Fitting a nanobody to the surface of YunG

This site on the bacterial protein YunG poses a problem of mixed chemistry. Its helices and loops place aromatic rings beside charged side chains and exposed backbone groups, and a binder has to repay the cost of displacing water from whichever polar groups it covers.

The target sequence is: MISSSEENIKEFQNILYKCWSINSSSKWTSNNPANGQCGVTSLVVNDFFGGDILKTKTLEGWHYYNRIEDNRFDFTDSQFLEKPMYLDILSNREEAFSDTNTEQYEYLRSRIKEYYSNM

The starting binder is a nanobody of 125 residues: QLQLQESGPGLVKPSETLSLTCTVSGGSISAAFYFWGWIRQPPGKGLEWIGHINAGGITFYNPSLENRVTISVDTSKNQFSLKLSSVTAADTAVYYCARGRMRTGGKRGPALDYRGQGTLVTVSS

Modelled complex:
Amino acid sequence: MISSSEENIKEFQNILYKCWSINSSSKWTSNNPANGQCGVTSLVVNDFFGGDILKTKTLEGWHYYNRIEDNRFDFTDSQFLEKPMYLDILSNREEAFSDTNTEQYEYLRSRIKEYYSNM
Amino acid sequence: QLQLQESGPGLVKPSETLSLTCTVSGGSISAAFYFWGWIRQPPGKGLEWIGHINAGGITFYNPSLENRVTISVDTSKNQFSLKLSSVTAADTAVYYCARGRMRTGGKRGPALDYRGQGTLVTVSS
């Protein structure tokens, strides 16, 4: 069950790379597409897959990520040169939303939703 | 052994609501990274996607049907359902519930990996 989910996780990660842009984070660059995307991405992951939003402290502030079926998923870890120390502190949508705004969130959510809207 | 089984009335009067339930066994409807959906095959035609719902409760509907379709989940019964309102004879079809997962290779939409046996719904006076 968990191993069959690995293919879905990898494909979702690839879709994120395609959808991230300056419209989902002002820090986006083509060389670091995940930069500044952690809050907005944690919200969209929570929309699609449920689970918990987690947080940990970094030198630049709070970093948001997800727990799904008791497994940690940091879809924006490529923005870091060194792996963060994951404290796995329980967070919520309100806190994660403080790291983004409505326009960025709706942009990313809509771009991801397009990949699941037709069969 | 995931199994999906459709249930509901086989005959629906025009203008009424078609209502079907899919019971999932051998797996959890709350499992992440899967989609739960409905497809149908009208007589003599190909399969038509109706819609699906993900673990987070986000619904995706065929634009041609979206004004008449509701898909919902009952996690306590491990079931999901279809309601299609204002039916006509054109809605006569074999209805299937299905599980989907993300397509590989950048293709759009979930890839179906399990499907029920199907149930014929006839819309007739």

Every structure and outcome here is computed, and none is measured. Residues are numbered sequentially along each chain, without an antibody numbering scheme. All substitutions are in the binder, whose recognition loops are CDR1, CDR2 and CDR3.

Trial 1 makes p.Phe60Glu in CDR2, where the phenylalanine rests against target Phe48, Lys113, Tyr116 and Ser117. Predicted binding is weaker than for the starting design. The variant has no reliable placement, but a carboxylate is probably a poor replacement for a ring among aromatic neighbours.

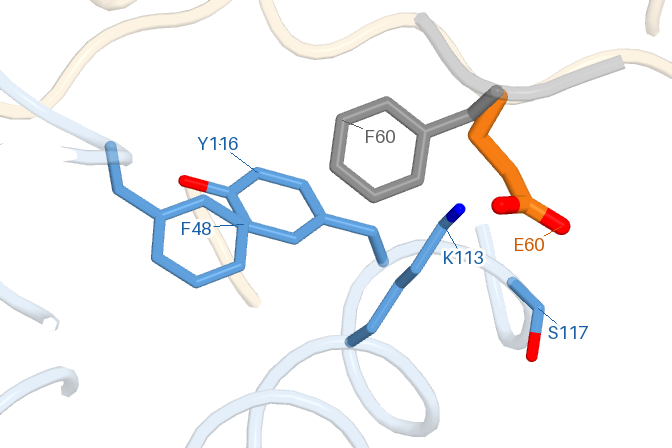
The p.Phe60Glu site, with the old side chain in gray, the new one in orange, and target Phe48, Lys113, Tyr116 and Ser117 in blue. In every panel, a dashed line is a polar contact in that particular model; the text goes by what most predictions agree on, which may be fewer bonds.

Trial 2 combines p.Asn54Arg and p.Gly56Lys in CDR2. Asn54 touches target Phe48 and hydrogen bonds to its backbone, while Gly56 grazes target Asp47, Phe48 and Gly50. The pair ranks lower than the start. Its position on the target is uncertain; long, charged side chains may crowd this turn, though neither can be blamed separately.

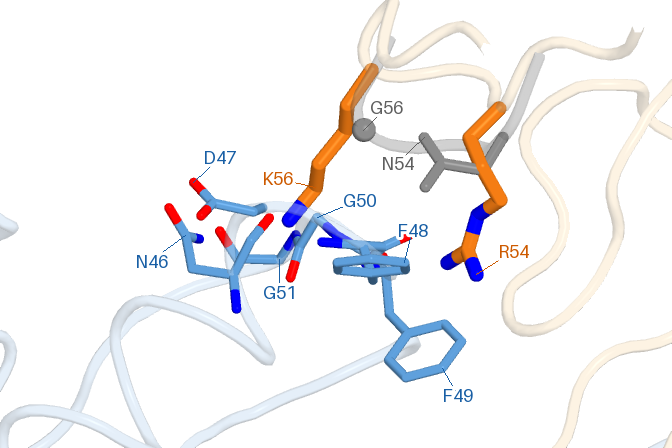
Substitutions p.Asn54Arg and p.Gly56Lys, laid onto the earlier pose, near target Asp47, Phe48 and Gly50.

Trial 3 pairs p.Phe33Gly in CDR1 with p.Met102Pro in CDR3. Phe33 contacts target Asn8, Ile9, Phe49, Ile68 and Phe73, and Met102 meets target Glu11, Phe12, Ile15 and Tyr116. Together they are expected to reduce affinity. No dependable pose emerges. Losing the ring could leave a gap, and proline could distort CDR3.

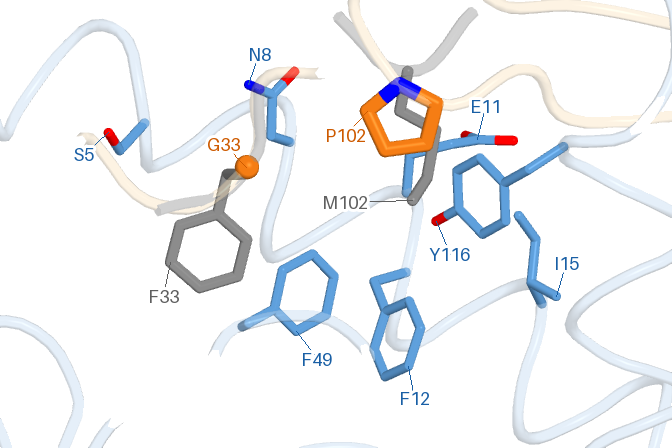
Substitutions p.Phe33Gly and p.Met102Pro, laid onto the earlier pose, with target Asn8, Phe12, Phe49 and Tyr116.

Trial 4 tests p.Phe33Tyr and p.Met102Ile at those same largely nonpolar contacts. The variant ranks below the start, and its contacts cannot be assigned with confidence. An added hydroxyl or a branched side chain may fit poorly despite the similar chemistry.

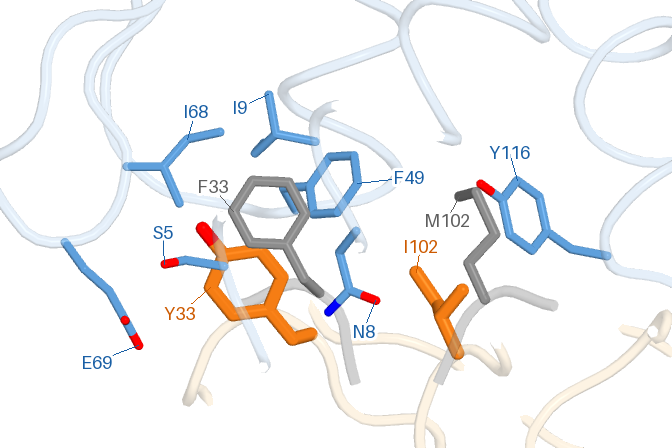
Substitutions p.Phe33Tyr and p.Met102Ile among target Asn8, Ile9, Phe49, Ile68 and Tyr116.

Trial 5 makes p.Asn54Asp, replacing the amide that bonds to the backbone of target Phe48. The substitution is predicted to be harmful. The pose is unresolved, but aspartate cannot donate a side-chain hydrogen bond and would bring negative charge near target Asp47.

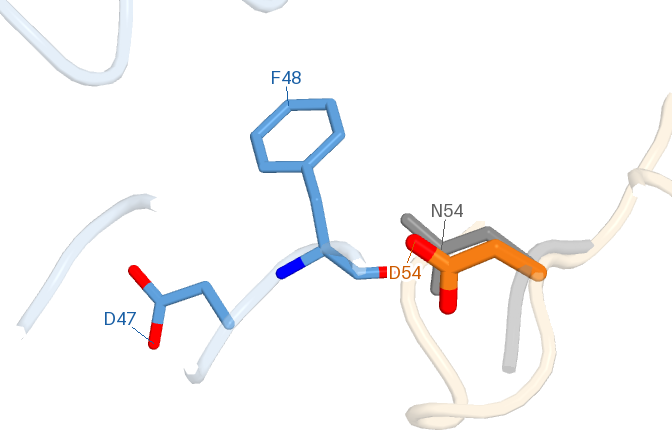
Substitution p.Asn54Asp, laid onto the earlier pose, beside target Asp47 and Phe48.

Trial 6 joins p.His52Val in CDR2 with p.Met102Lys. His52 hydrogen bonds to the backbone of target Tyr116 and touches target Met119, while Met102 covers the patch around target Phe12 and Ile15. Predicted binding weakens, so the start remains the best design so far. With no trustworthy pose, a lost hydrogen bond and a charge in nonpolar surroundings are both possible explanations.

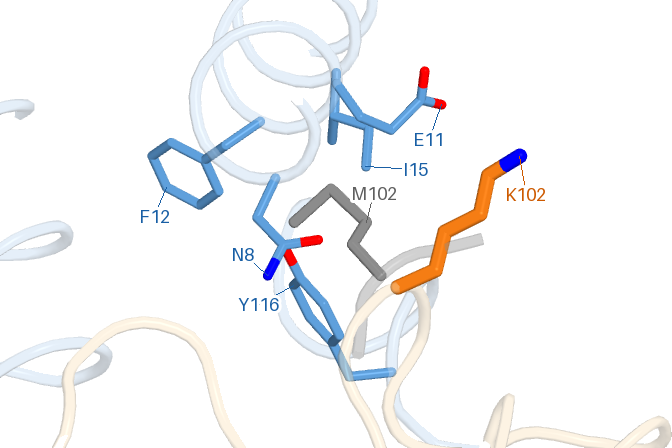
Substitution p.Met102Lys, laid onto the earlier pose, with target Glu11, Phe12, Ile15 and Tyr116.

Trial 7 makes p.Asn54Ala, again replacing the amide beside target Phe48. Predicted binding is far stronger, and this becomes the best design so far. Ala54 still touches that residue. Binder Ile58 gains a backbone hydrogen bond with target Asp47 and contact with target Arg109, although binder Phe33 and Ala55 lose some packing. A small, uncharged side chain probably lets CDR2 settle against the target, which also fits the aspartate and arginine results.

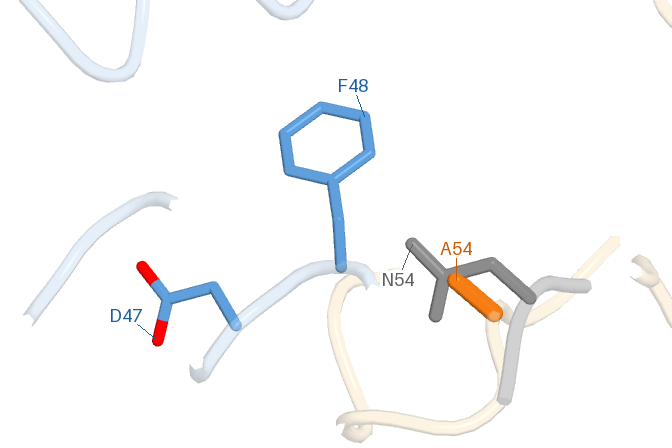
Substitution p.Asn54Ala beside target Asp47 and Phe48.

Trial 8 adds p.Ile58Leu and p.Thr104Pro to the Ala54 design. Ile58 lies against target Asp47, Phe48, Arg109 and Lys113, and Thr104, in CDR3, against target Glu7 and Glu11. The variant ranks higher, and both substitutions are carried forward. Leu58 keeps the same partners, Pro104 meets target Glu11, Ile15 and Tyr116, and binder Gly105 gains a backbone hydrogen bond with target Tyr115. A better leucine fit or a stiffer CDR3 could be responsible.

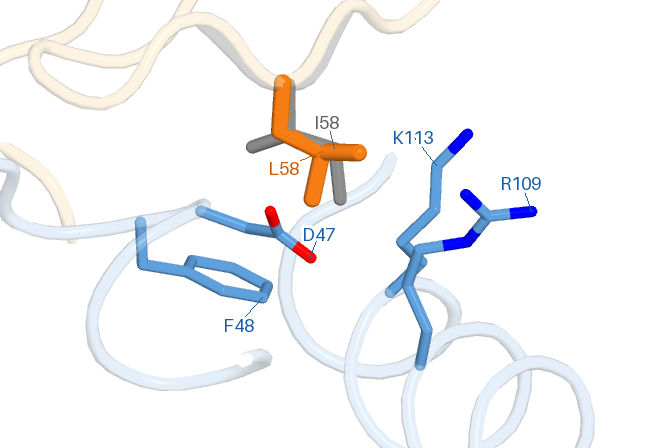
Substitution p.Ile58Leu with target Asp47, Phe48, Arg109 and Lys113.

Trial 9 tests p.Phe35Leu in CDR1 and p.Arg108Ser in CDR3. Phe35 contacts target Tyr116, while Arg108 only brushes target Asn118 and Met119. Predicted binding is about the same, and neither is kept. Neither new residue holds a steady contact, suggesting that the old ones contribute little in this design.

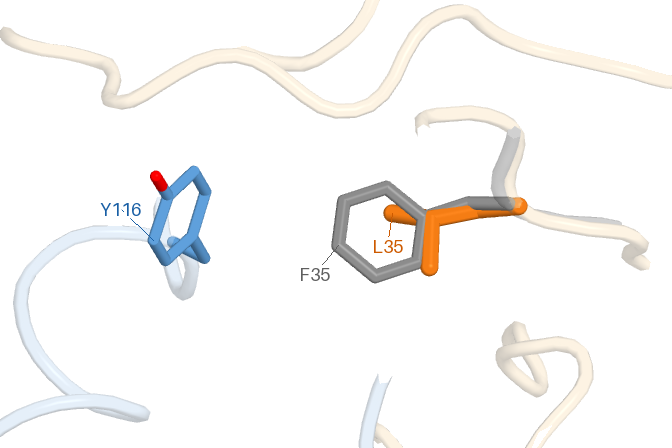
Substitution p.Phe35Leu near target Tyr116.

Trial 10 combines p.Phe60Glu with p.Met102Val. Phe60 has its original partners, and Met102 now touches target Phe48, Phe49 and Tyr116. The variant ranks far below the best design so far. Glu60 forms a salt bridge with target Lys113 but loses the packing against target Phe48 and Tyr116, while Val102 meets target Glu11, Ile15 and Tyr116. The ion pair apparently cannot repay the lost aromatic contacts, in line with trial 1, though valine may share the blame.

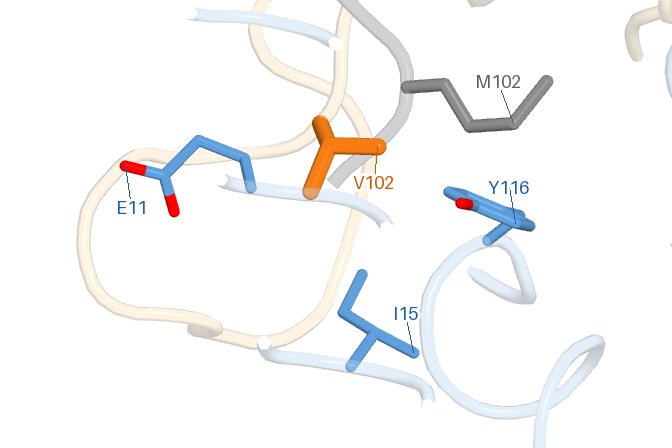
Substitution p.Met102Val, with the old binder laid onto the new pose, near target Glu11, Ile15 and Tyr116.

Trial 11 makes p.Pro104Thr and p.Lys107Ser. Pro104 touches target Glu11, Ile15 and Tyr116, and Lys107 shares a backbone hydrogen bond with target Met119. The pair is predicted to be harmless but brings no gain and is set aside. Thr104 meets target Glu7, Ser107 has no stable partner, and binder Gly105 loses its backbone bond. This hints that leucine matters more than proline in trial 8, without isolating it.

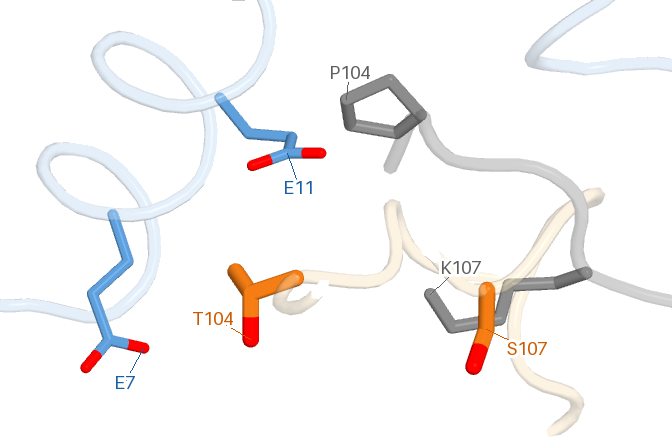
Substitutions p.Pro104Thr and p.Lys107Ser, with the old binder laid onto the new pose, and target Glu7 and Glu11.

Trial 12 makes p.Pro110Val at a CDR3 residue that currently has no steady contact. The ranking is essentially unchanged, so proline stays. Val110 reaches target Tyr116 and Met119 and forms a backbone hydrogen bond with target Asn118. Binder Met102 and Pro104 lose contacts, however, which may cancel the gain.

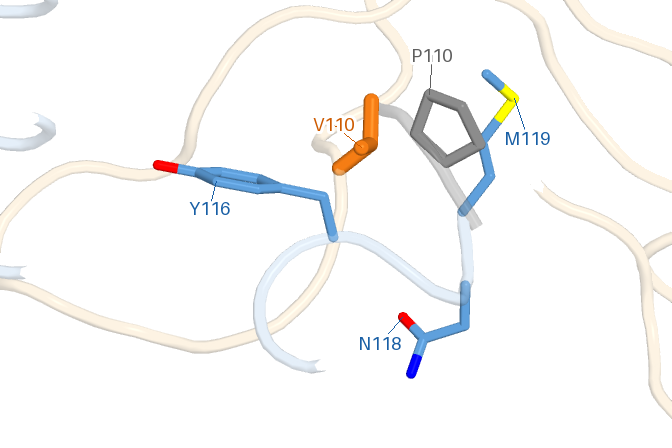
Substitution p.Pro110Val with target Tyr116, Asn118 and Met119.

Trial 13 pairs p.Leu58Tyr with p.Arg103Ser. Leu58 shares a backbone bond with target Asp47 and leans on target Phe48, Arg109 and Lys113, while Arg103, in CDR3, skims target Glu11 and Tyr116. The pair is expected to reduce affinity and is dropped. The pose shifts, and Tyr58 loses both its bond and its packing with target Asp47. The larger ring may lift CDR2 away, although an effect of serine cannot be excluded.

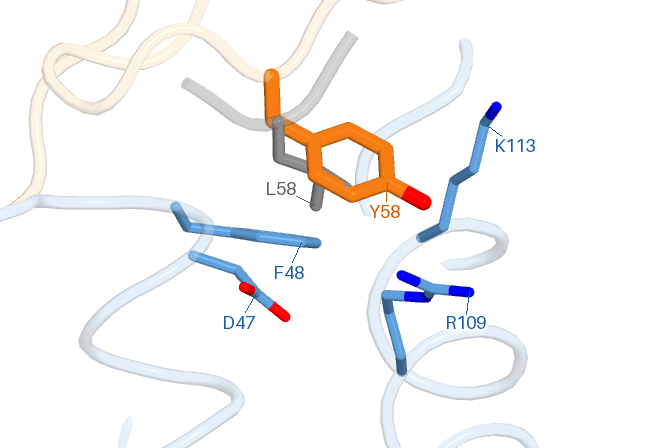
Substitution p.Leu58Tyr with target Asp47, Phe48, Arg109 and Lys113.

Trial 14 combines p.Gly109Met and p.Pro110Val in CDR3. Gly109 scarcely reaches target Asn118, and Pro110 has no consistent partner. Predicted binding is stronger, and both join the best design so far. Met109 lies against target Glu11, Tyr115 and Tyr116, and Val110 against target Tyr116 and Met119. Since valine alone makes little difference, the gain probably comes from methionine covering the tyrosines, perhaps with valine's help.

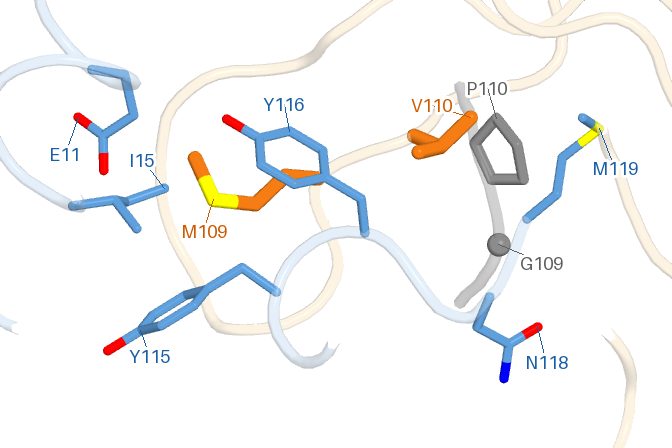
Substitutions p.Gly109Met and p.Pro110Val, with the old binder laid onto the new pose, near target Glu11, Tyr115, Tyr116 and Met119.

Trial 15 tests p.Gly56His and p.Arg108Gln. Gly56 now shares a backbone hydrogen bond with target Phe48, and Arg108 touches target Asn118. The variant ranks lower and is not kept. His56 contacts target Phe49 and bonds to the backbone of target Gly50, while Gln108 bonds to that of target Met119. Yet binder residues 55, 56 and 58 lose their backbone bonds to target Phe48 and Asp47. Bulk at position 56 may unseat the turn, as trial 2 also suggests, but neither trial tests it alone.

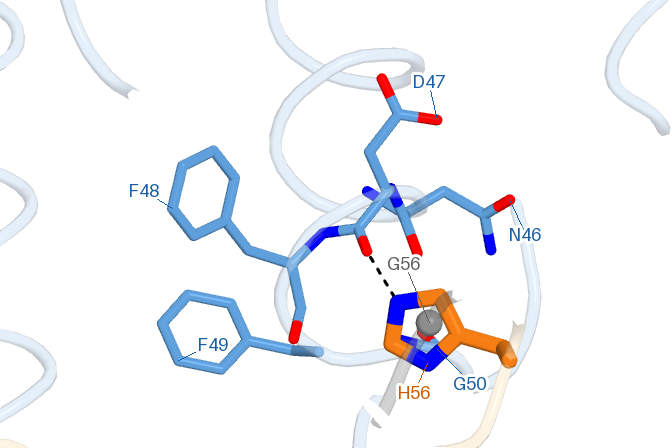
Substitution p.Gly56His near target Asp47, Phe48, Phe49 and Gly50.

The best design overall carries p.Asn54Ala, p.Ile58Leu, p.Thr104Pro, p.Gly109Met and p.Pro110Val. It ranks far above the start, and its interface is predicted with confidence.

Its sequence is: QLQLQESGPGLVKPSETLSLTCTVSGGSISAAFYFWGWIRQPPGKGLEWIGHIAAGGLTFYNPSLENRVTISVDTSKNQFSLKLSSVTAADTAVYYCARGRMRPGGKRMVALDYRGQGTLVTVSS

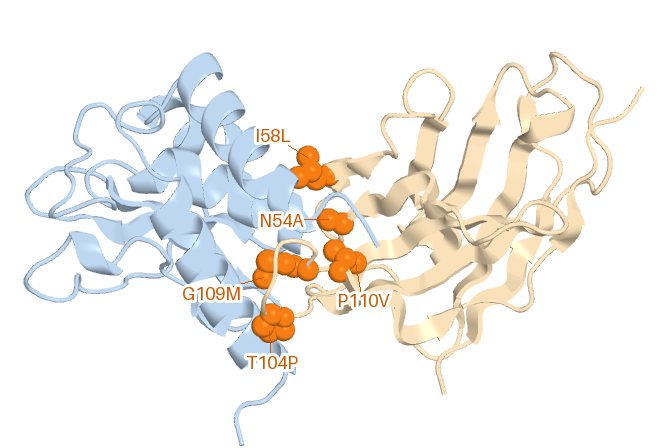
The final complex, with the target in pale blue, the binder in pale orange, and side chains that differ from the start as orange spheres.

Against this target, the predictions favor nonpolar cover for the aromatic residues and close backbone pairing with target Asp47 and Phe48. In the binder's CDR2, that means a small, uncharged residue at 54, an aromatic ring at 60 and, less certainly, glycine at 56 and leucine at 58. In CDR3 they favor a long, nonpolar side chain at 109, beside Val110, reaching target Tyr115 and Tyr116. Binder Phe33, His52 and Met102 appear worth retaining, although that evidence comes from paired substitutions.

The predictions disfavor negative charge at binder positions 54 and 60, and probably bulk in the CDR2 turn. A new salt bridge or side-chain hydrogen bond is not expected to help when it costs aromatic packing or backbone pairing.